The target is the cell fate regulator YmcA, from Bacillales.

Target sequence: MEEKQERTFDYSSIIGQAKELATLIANSEEVERFKQAEKKISANARVQELIAKIKQKQKQIVKLEHSRRYEEVPVLEQEIDTLQDELDSIPIVLEFKQTQQDINELLQMVTSVIANKVSENIIVSTGGDPLYNETGYPKARPEGVSGCGSSGCGN

Starting minibinder: SSSRSRREERREAAELALRLLLLGLIAGAEDEDIGKSLFRFAKTVADIYGISDEELERIRKRAYDIVNQ

Folding the sequences together gives this model.
Amino acid sequence: MEEKQERTFDYSSIIGQAKELATLIANSEEVERFKQAEKKISANARVQELIAKIKQKQKQIVKLEHSRRYEEVPVLEQEIDTLQDELDSIPIVLEFKQTQQDINELLQMVTSVIANKVSENIIVSTGGDPLYNETGYPKARPEGVSGCGSSGCGN
Amino acid sequence: SSSRSRREERREAAELALRLLLLGLIAGAEDEDIGKSLFRFAKTVADIYGISDEELERIRKRAYDIVNQ
């Protein structure tokens, strides 16, 4: 007798629904606009030059940290910040960041719908309040319950 | 300061890159071209927000582990 010591959920059905949802999101107008903005980014020589310069300086920082030569790192970090500021001043980069925000909003809306439906089930099944609106990481948590969880303690 | 704001921006971008990679793995099982596009988008997000190639590779491995666990 083989049992996985689990709660007898049919995870294959849940995964199948998640795959269908992922496909719908991937074919959304938000992702299509993102594709168009990405093409502009790929084709822009100045943007690509700035990205390459940033990457080269990031490699230099890794070498310095490996050699424990930390005093030189802040100069390279300042150079990266300057390059990042130049990148952020280019209009197609701003456009790209705006389409990214649209995708974030779509994902938050989907997460909120799922969280609300799960909370309804937990309340009915347990007869009490759910502990949290568990919807996923990291933008799923309501502002009033957002703590300094792992996402708030970044680099 | 700008360094704090940029750090928050990079964290959010890393999370988006992870989500794009997850979506690319899941949707890519149905449509390879969509999967490749979403992987490219994750790369572009990382490049624009100053996430290193090494960090993106770690995020990619994490996405793969999530889907195949």
């Amino acid at each position: 007798m083989e049992e996985k010591q689990e709660r007898t959920f049919d995870y294959s059905s849940i995964i199948g629904q998640a795959k269908e949802l992922a496909t719908l999101i991937a074919n959304s107008e938000e992702v299509e606009r993102f594709k168009q903005a990405e093409k502009k980014i790929s084709a822009n020589a100045r943007v690509q030059e700035l990205i390459a310069k940033i990457k080269q300086k990031q490699k230099q920082i890794v070498k310095l940290e490996h050699s424990r030569r930390y005093e030189e790192v802040p100069v390279l970090e300042q150079e990266i910040d300057t390059l990042q500021d130049e990148l952020d001043s280019i209009p197609i980069v701003l456009e790209f960041k705006q389409t990214q925000q649209d995708i974030n909003e779509l994902l938050q809306m989907v997460t909120s719908v799922i969280a609300n439906k799960v909370s309804e089930n937990i309340i009915v099944s347990t007869g009490g309040d759910p502990l949290y609106n568990e919807t996923g990481y990291p933008k799923a948590r309501p502002e009033g319950v957002s703590g300094c969880g792992s996402s708030g303690c970044g680099n | 300061s700008s360094s704090r704001s940029r750090r928050e921006e990079r964290r959010e971008a890393a999370e988006l890159a992870l989500r794009l990679l997850l979506l690319g793995l899941i949707a890519g099982a149905e449509d390879e071209d969509i999967g490749k596009s979403l992987f490219r988008f994750a790369k572009t997000v990382a490049d624009i927000y100053g996430i290193s190639d090494e960090e993106l590779e770690r995020i990619r491995k994490r996405a793969y582990d999530i889907v195949n666990q």

All structures and binding changes described here were computed, and none was measured.

The first trial swapped E to P at position 12, in the binder's first helix, and D to I at position 47, in its second. In terms of predicted binding, this was a large step backward, and the complex could no longer be modelled with confidence. E12 had made no stable contact, while D47 had rested against target I51 and formed a salt bridge with target K55. Proline disrupts helices, making it the likelier culprit, though the swaps were not tested apart.

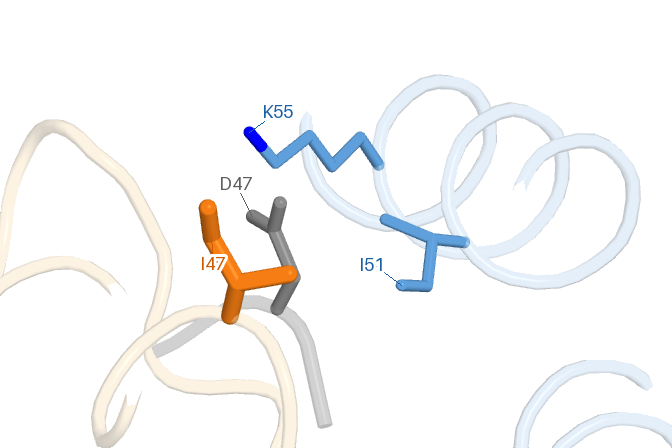
D to I at position 47 near target I51 and K55, with the old side chain gray, the new one orange and target residues blue. Dashes in these pictures mark polar contacts in a single prediction; some don't hold up in repeat predictions, and the text doesn't count them.

Trial 2 changed D to F at position 47 and Y to D at position 49, both in helix 2. Carrying these, the binder was predicted to attach about as firmly as the parent, the best design so far. F47 lay against target I51 and K55, giving up the salt bridge. D49 kept the tyrosine's hydrogen bond to target Q100 and replaced its packing with a salt bridge to target K97. Either both swaps were tolerated or their effects cancelled.

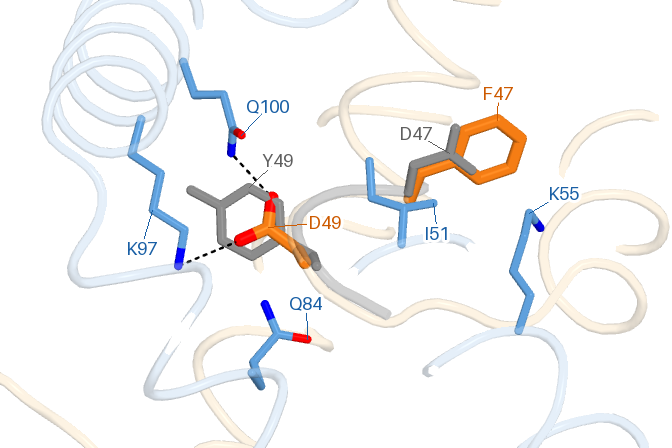
Y to D at position 49 and D to F at position 47, with target I51, K55, K97 and Q100.

Trial 3 made three swaps: L to M at position 23 in helix 1, D to N at position 47, and G to L at position 50, in the loop after helix 2. Here predicted binding fell sharply. M23 lost the leucine's hold on target A22 and I25, and N47 reduced the salt bridge with target K55 to a hydrogen bond. L50 reached target I54 and Q84, but binder I48 lost its backbone hydrogen bond to Q84. The turn may need glycine's flexibility, although any of the three could have hurt.

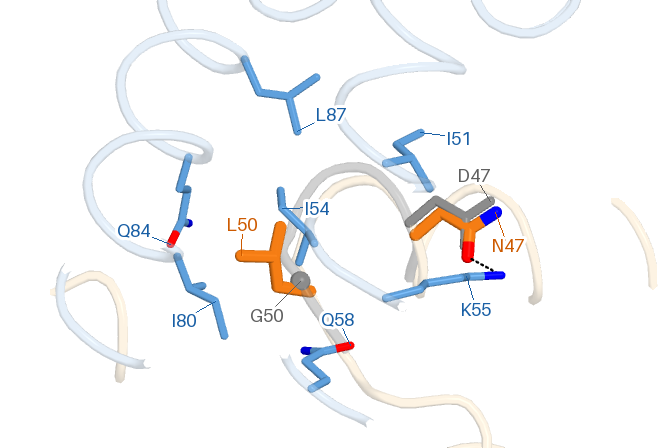
G to L at position 50 and D to N at position 47, with target I51, I54, K55, Q58 and Q84.

Next came R to Y at position 7 and R to Q at position 10, early in helix 1. The bottom line was essentially unchanged predicted binding. Neither position engaged the target consistently, before or after.

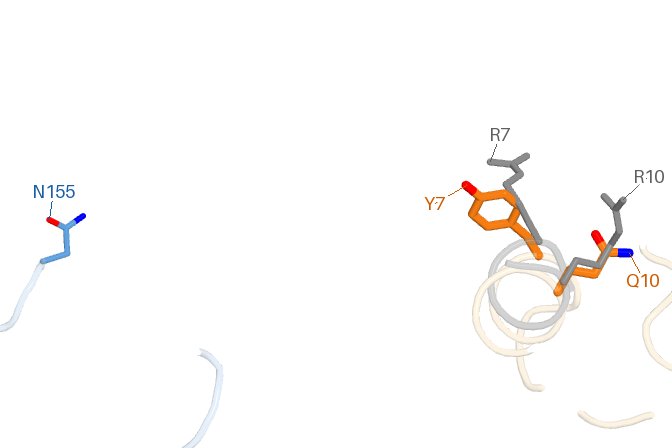
R to Y at position 7 and R to Q at position 10, with target N155.

Trial 5 swapped R to N at both positions 6 and 10. This variant was predicted to be a weaker binder than the parent. R6 had leaned on target Q84 and formed salt bridges with target D81, D85 and D88, an acidic patch well suited to a long, positive side chain. The short, neutral N6 kept none of this. Since position 10 had no lasting contact, losing R6 probably mattered more.

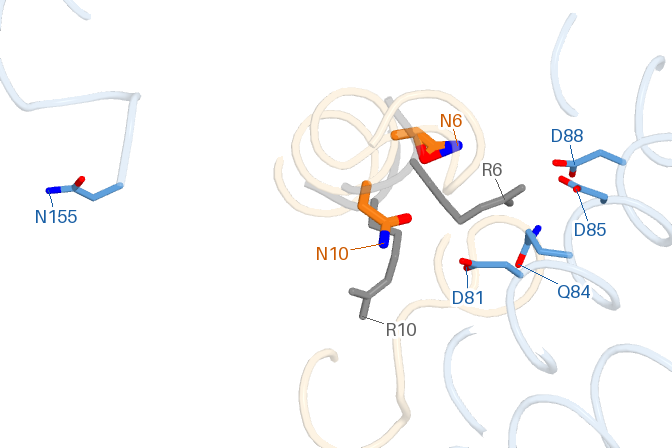
R to N at positions 6 and 10, with target D81, Q84, D85 and D88.

Trial 6 stayed in helix 1, with R to F at position 11, E to Q at position 15 and E to D at position 30. For predicted binding, the set was neither a gain nor a loss. Position 11 remained out of contact, position 15 lost a faint touch on target Y137, and position 30 went from grazing target T23 to grazing target K19. Binder R19 added a hydrogen bond to target N104, with no evident benefit.

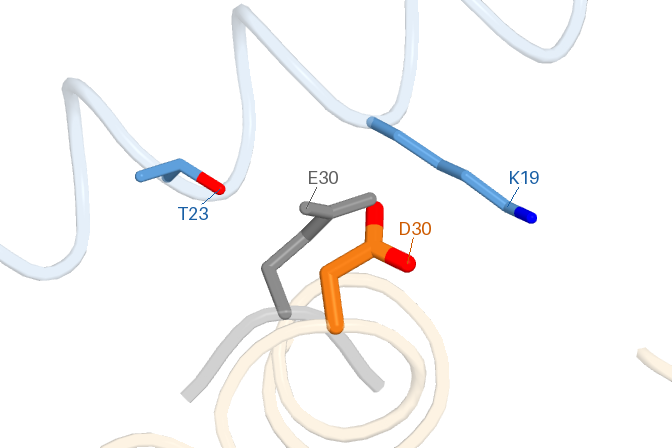
E to D at position 30, with target K19 and T23.

Trial 7 paired R to E at position 19 in helix 1 with D to E at position 53 in helix 3. With these, the binder was expected to hold on about as firmly as before. E19 only brushed target L107, where the arginine had packed, suggesting that contact counted for little. E53 preserved the negative charge, along with the packing and salt bridge at target K55.

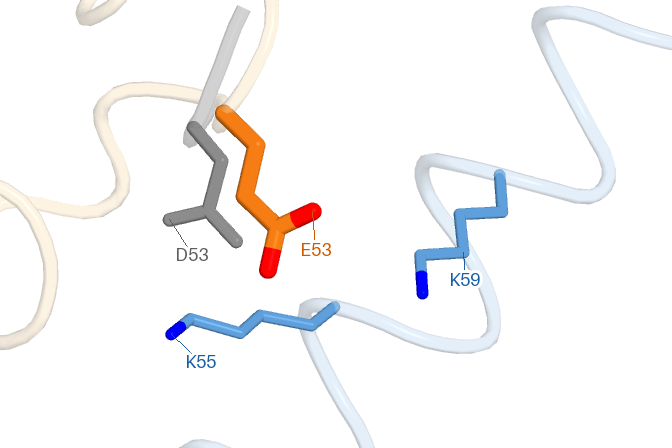
D to E at position 53, with target K55 and K59.

Trial 8 swapped R to E at position 10 and L to I at position 38, in helix 2. Together they lowered predicted binding. The contacts do not explain why: position 10 still had no regular partner, and both versions of residue 38 just grazed target A26.

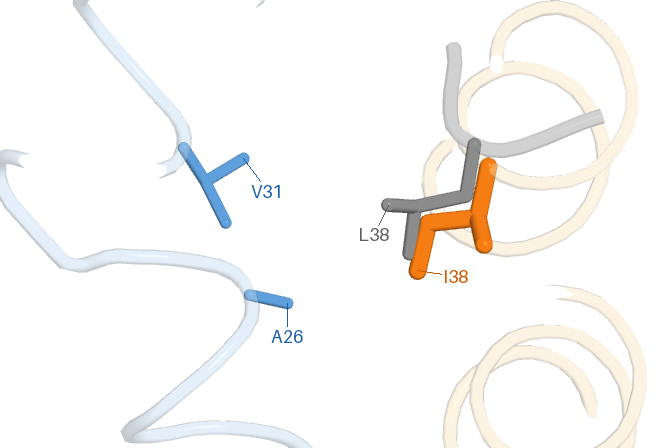
L to I at position 38, with target A26 and V31.

Trial 9 combined E to K at position 15 with two helix 2 swaps, R to W at position 40 and D to T at position 47. The upshot was much poorer predicted binding. K15 lost the faint touch on target Y137. W40 had only a hydrogen bond to target E38, where the arginine had both packed and paired charges. T47 lay against target I51 and K55 without a salt bridge, and binder I48 slipped off target V93. Trial 2 had lost the same bridge to K55 without a net cost, so that alone is an unlikely explanation.

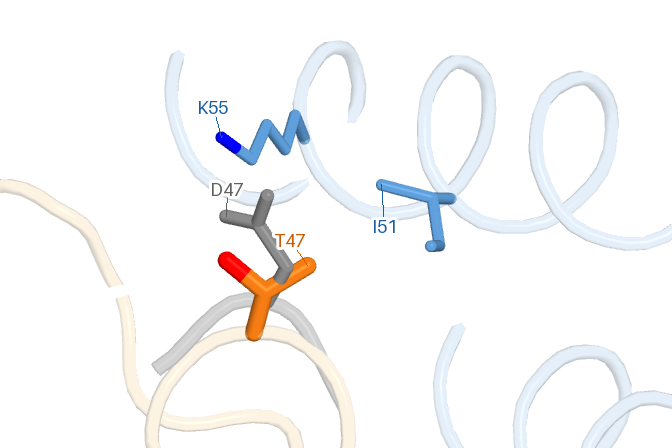
D to T at position 47, with target I51 and K55.

Trial 10 changed E to D at position 15, R to K at position 19 and R to V at position 40. This variant was about level with the parent in predicted binding. D15 made no stable contact, and the binder's new lysine lay on target L107 as the arginine had. V40 still packed against target E38 despite having no charge, so that salt bridge looked dispensable too.

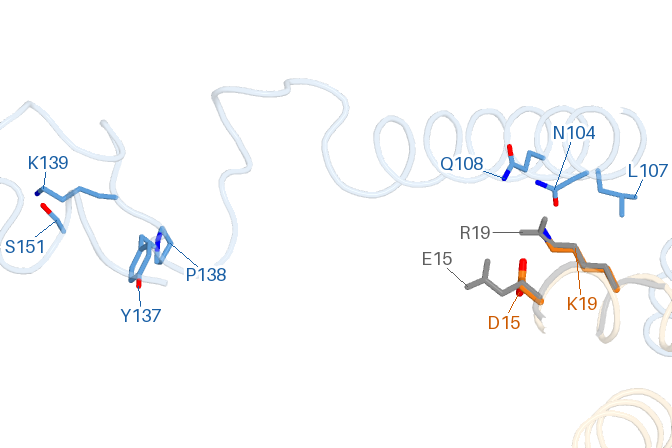
R to K at position 19 and E to D at position 15, with target N104, L107 and Y137.

Trial 11 made one swap per helix: E to R at position 8, F to A at position 41 and I to L at position 59. In terms of predicted binding, it neither gained nor lost ground. Positions 8 and 59 stayed clear of the target. The phenylalanine had covered target F34, K35 and E38, whereas the alanine reached only F34, and binder S37 now met K35. The large ring was apparently not required.

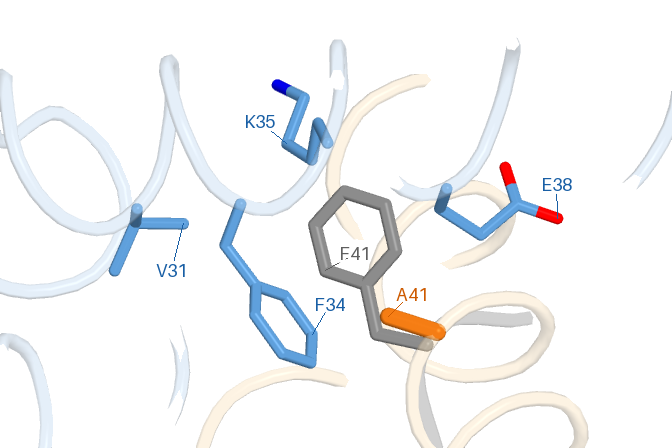
F to A at position 41, with target F34, K35 and E38.

Trial 12 swapped L to I at position 23 and Y to N at position 49. Carrying both, the binder was predicted to attach more firmly, and it became the new parent. I23 kept the hydrophobic contacts with target A22 and I25 and also reached target L107. N49 shed the ring's packing on target K97 and Q100 but retained the hydrogen bond to Q100, while binder V45 gained contact with that glutamine. The branched isoleucine may fit its nonpolar patch better, but the credit cannot be divided between the swaps.

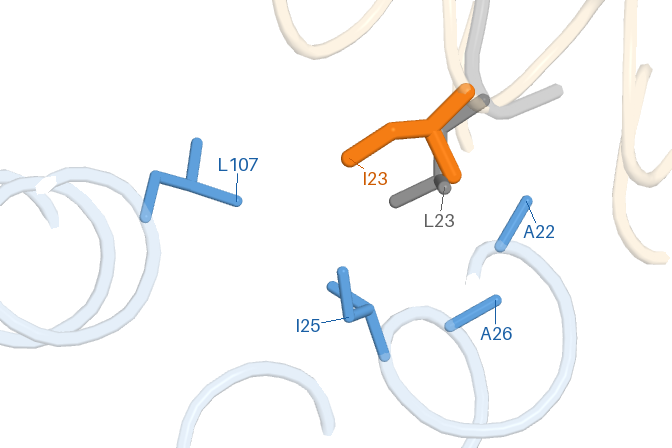
L to I at position 23, with target A22, I25 and L107.

Trial 13 changed S to R at position 2, near the N-terminus, A to V at position 27 in helix 1, and F to L at position 41. Here predicted binding rose, and all three swaps passed into the new parent. Position 2 remained unengaged. The alanine had only skimmed target A22 and T23, while V27 nestled against both and target A26, plausibly filling spare room. L41 kept the ring's contacts with target F34, K35 and E38. Elsewhere, binder S37 met target K35, binder R40 gained a hydrogen bond to target S42, and binder I26 lost target A22.

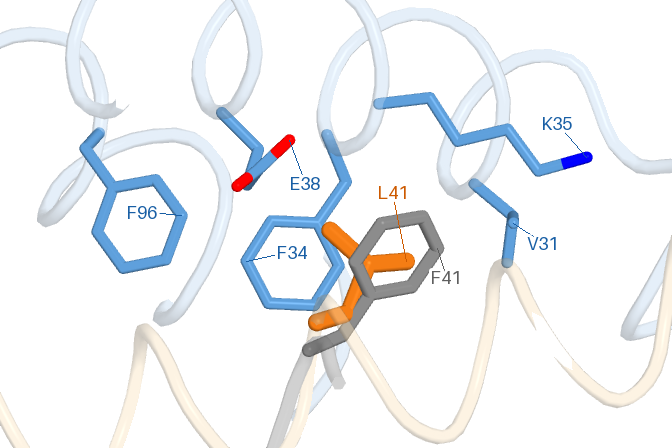
F to L at position 41, with target F34, K35 and E38.

Trial 14 swapped R to T at position 6, T to R at position 44 in helix 2, and N to T at position 49. The net result was poorer predicted binding. R44 kept the packing on target E38, I41 and F96, traded a hydrogen bond to E38 for a salt bridge, and bonded to target S42. However, T6 let go of the target's acidic patch, echoing trial 5, and T49 lost the hydrogen bond to target Q100. Those losses may have outweighed anything R44 offered.

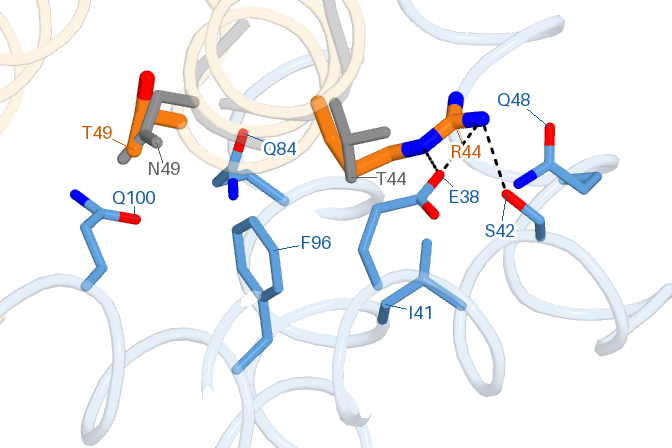
T to R at position 44 and N to T at position 49, with target E38, I41, S42, F96 and Q100.

Trial 15 changed A to Q at position 29 in helix 1 and Q to N at position 69, the C-terminus. This variant was predicted to bind much like the parent. Q29 made only glancing contact with target K19, and residue 69 stayed free of the interface.

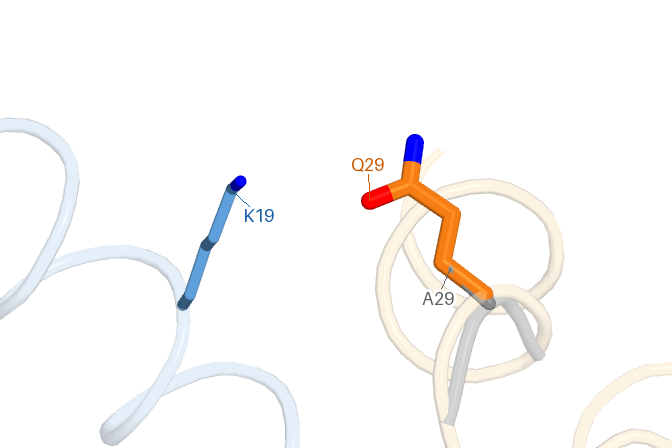
A to Q at position 29, with target K19.

Trial 16 swapped S to R at position 37 and I to L at position 48, both in helix 2, and D to P at position 53. In predicted binding, this was a step back from the parent. R37 put a positive charge beside target K35, and P53 gave up the salt bridge to target K55. L48 still occupied the hydrophobic pocket formed by target I41, L87, V93 and F96, adding target I51 and exchanging packing on target K97 for a backbone hydrogen bond. With the pocket still filled, charge repulsion or the proline seemed likelier causes.

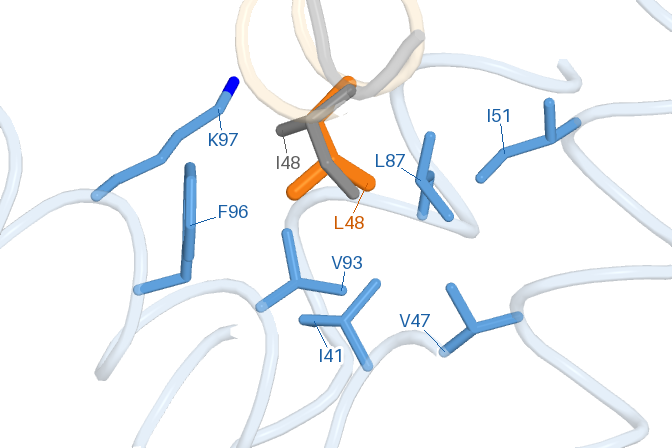
I to L at position 48, with target I41, I51, L87, V93, F96 and K97.

Trial 17 changed I back to L at position 23, I to G at position 48, and I to K at position 51, in the loop after helix 2. With these, the binder was expected to attach far less firmly. Position 23 still packed on target A22, by now its only steady partner, and position 51 still just brushed target Q58. G48 made backbone hydrogen bonds to target Q84 and K97 but had no side chain to fill the pocket. That lost hydrophobic packing was probably the main cost.

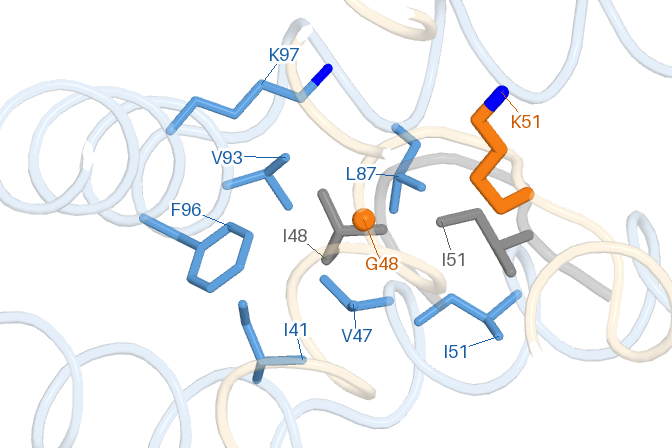
I to G at position 48 and I to K at position 51, with target I41, L87, V93, F96 and K97.

Trial 18 swapped I to T at position 26 and E to D at position 30, late in helix 1. The pair kept predicted binding about steady. T26 rested on target K19 as the isoleucine had, so a smaller, more polar branched residue seemed to serve. Position 30 had no stable contact either way.

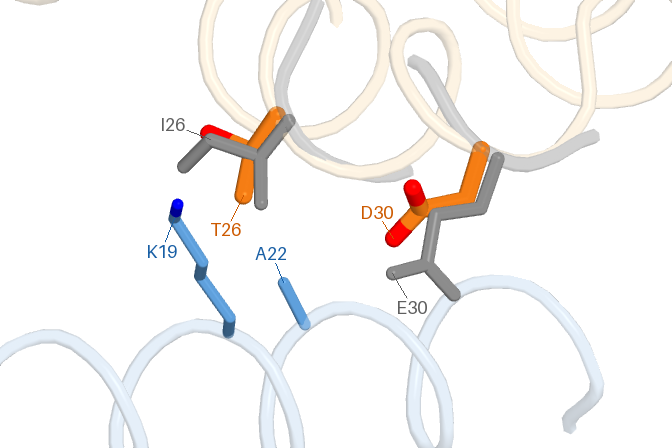
I to T at position 26 and E to D at position 30, with target K19 and A22.

Trial 19 changed L to R at position 16 in helix 1 and V to A at both positions 27 and 45. The bottom line was weaker predicted binding. R16 kept target N104 but lost target Q100. A27 only skimmed target A22, T23 and A26, and A45, in helix 2, held target F96 while losing target F34 and Q100. All three swaps thinned the packing, which the binder's small gains elsewhere apparently could not repay.

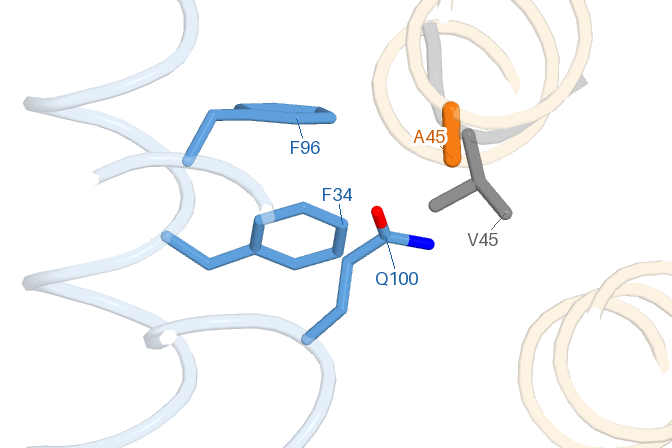
V to A at position 45, with target F34, F96 and Q100.

The best design overall came from trial 13, with far better predicted binding than the start and a confidently modelled interface. It carried S to R at position 2, L to I at 23, A to V at 27, F to L at 41 and Y to N at 49.

Final sequence: SRSRSRREERREAAELALRLLLIGLIVGAEDEDIGKSLFRLAKTVADINGISDEELERIRKRAYDIVNQ

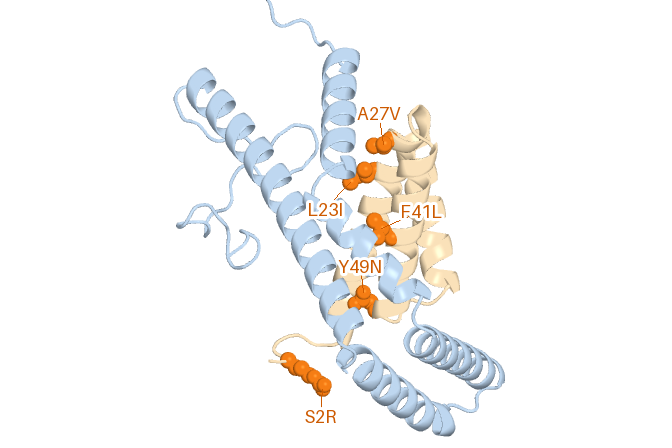
The final complex, with the target pale blue, the binder pale orange and side chains that differ from the start as orange spheres.

For YmcA, the predictions favor close-fitting aliphatic side chains along the binder's first two helices, though every trial mixed swaps and each position's role remains an inference. Binder I48 fills the pocket around target I41, L87, V93 and F96. Binder L20, L41 and V45 cover target F34, binder L16 lies on target Q100 and N104, and binder I23 and V27 meet the patch around target A22.

Among polar contacts, they favor arginine at binder position 6 facing target D81, D85 and D88, a hydrogen-bonding residue such as asparagine at 49 for target Q100, and an acidic residue at 53 for target K55. The best design also kept T44 against target E38 and F96, D47 beside target K55, and G50 in the turn, though the salt bridges from 40 and 47 appeared replaceable. The predictions argue against emptying the pocket at 48, shrinking the valines at 27 and 45, or removing the arginine at 6, and more tentatively against proline in a helix, a bulky residue at 50, or a positive charge beside target K35.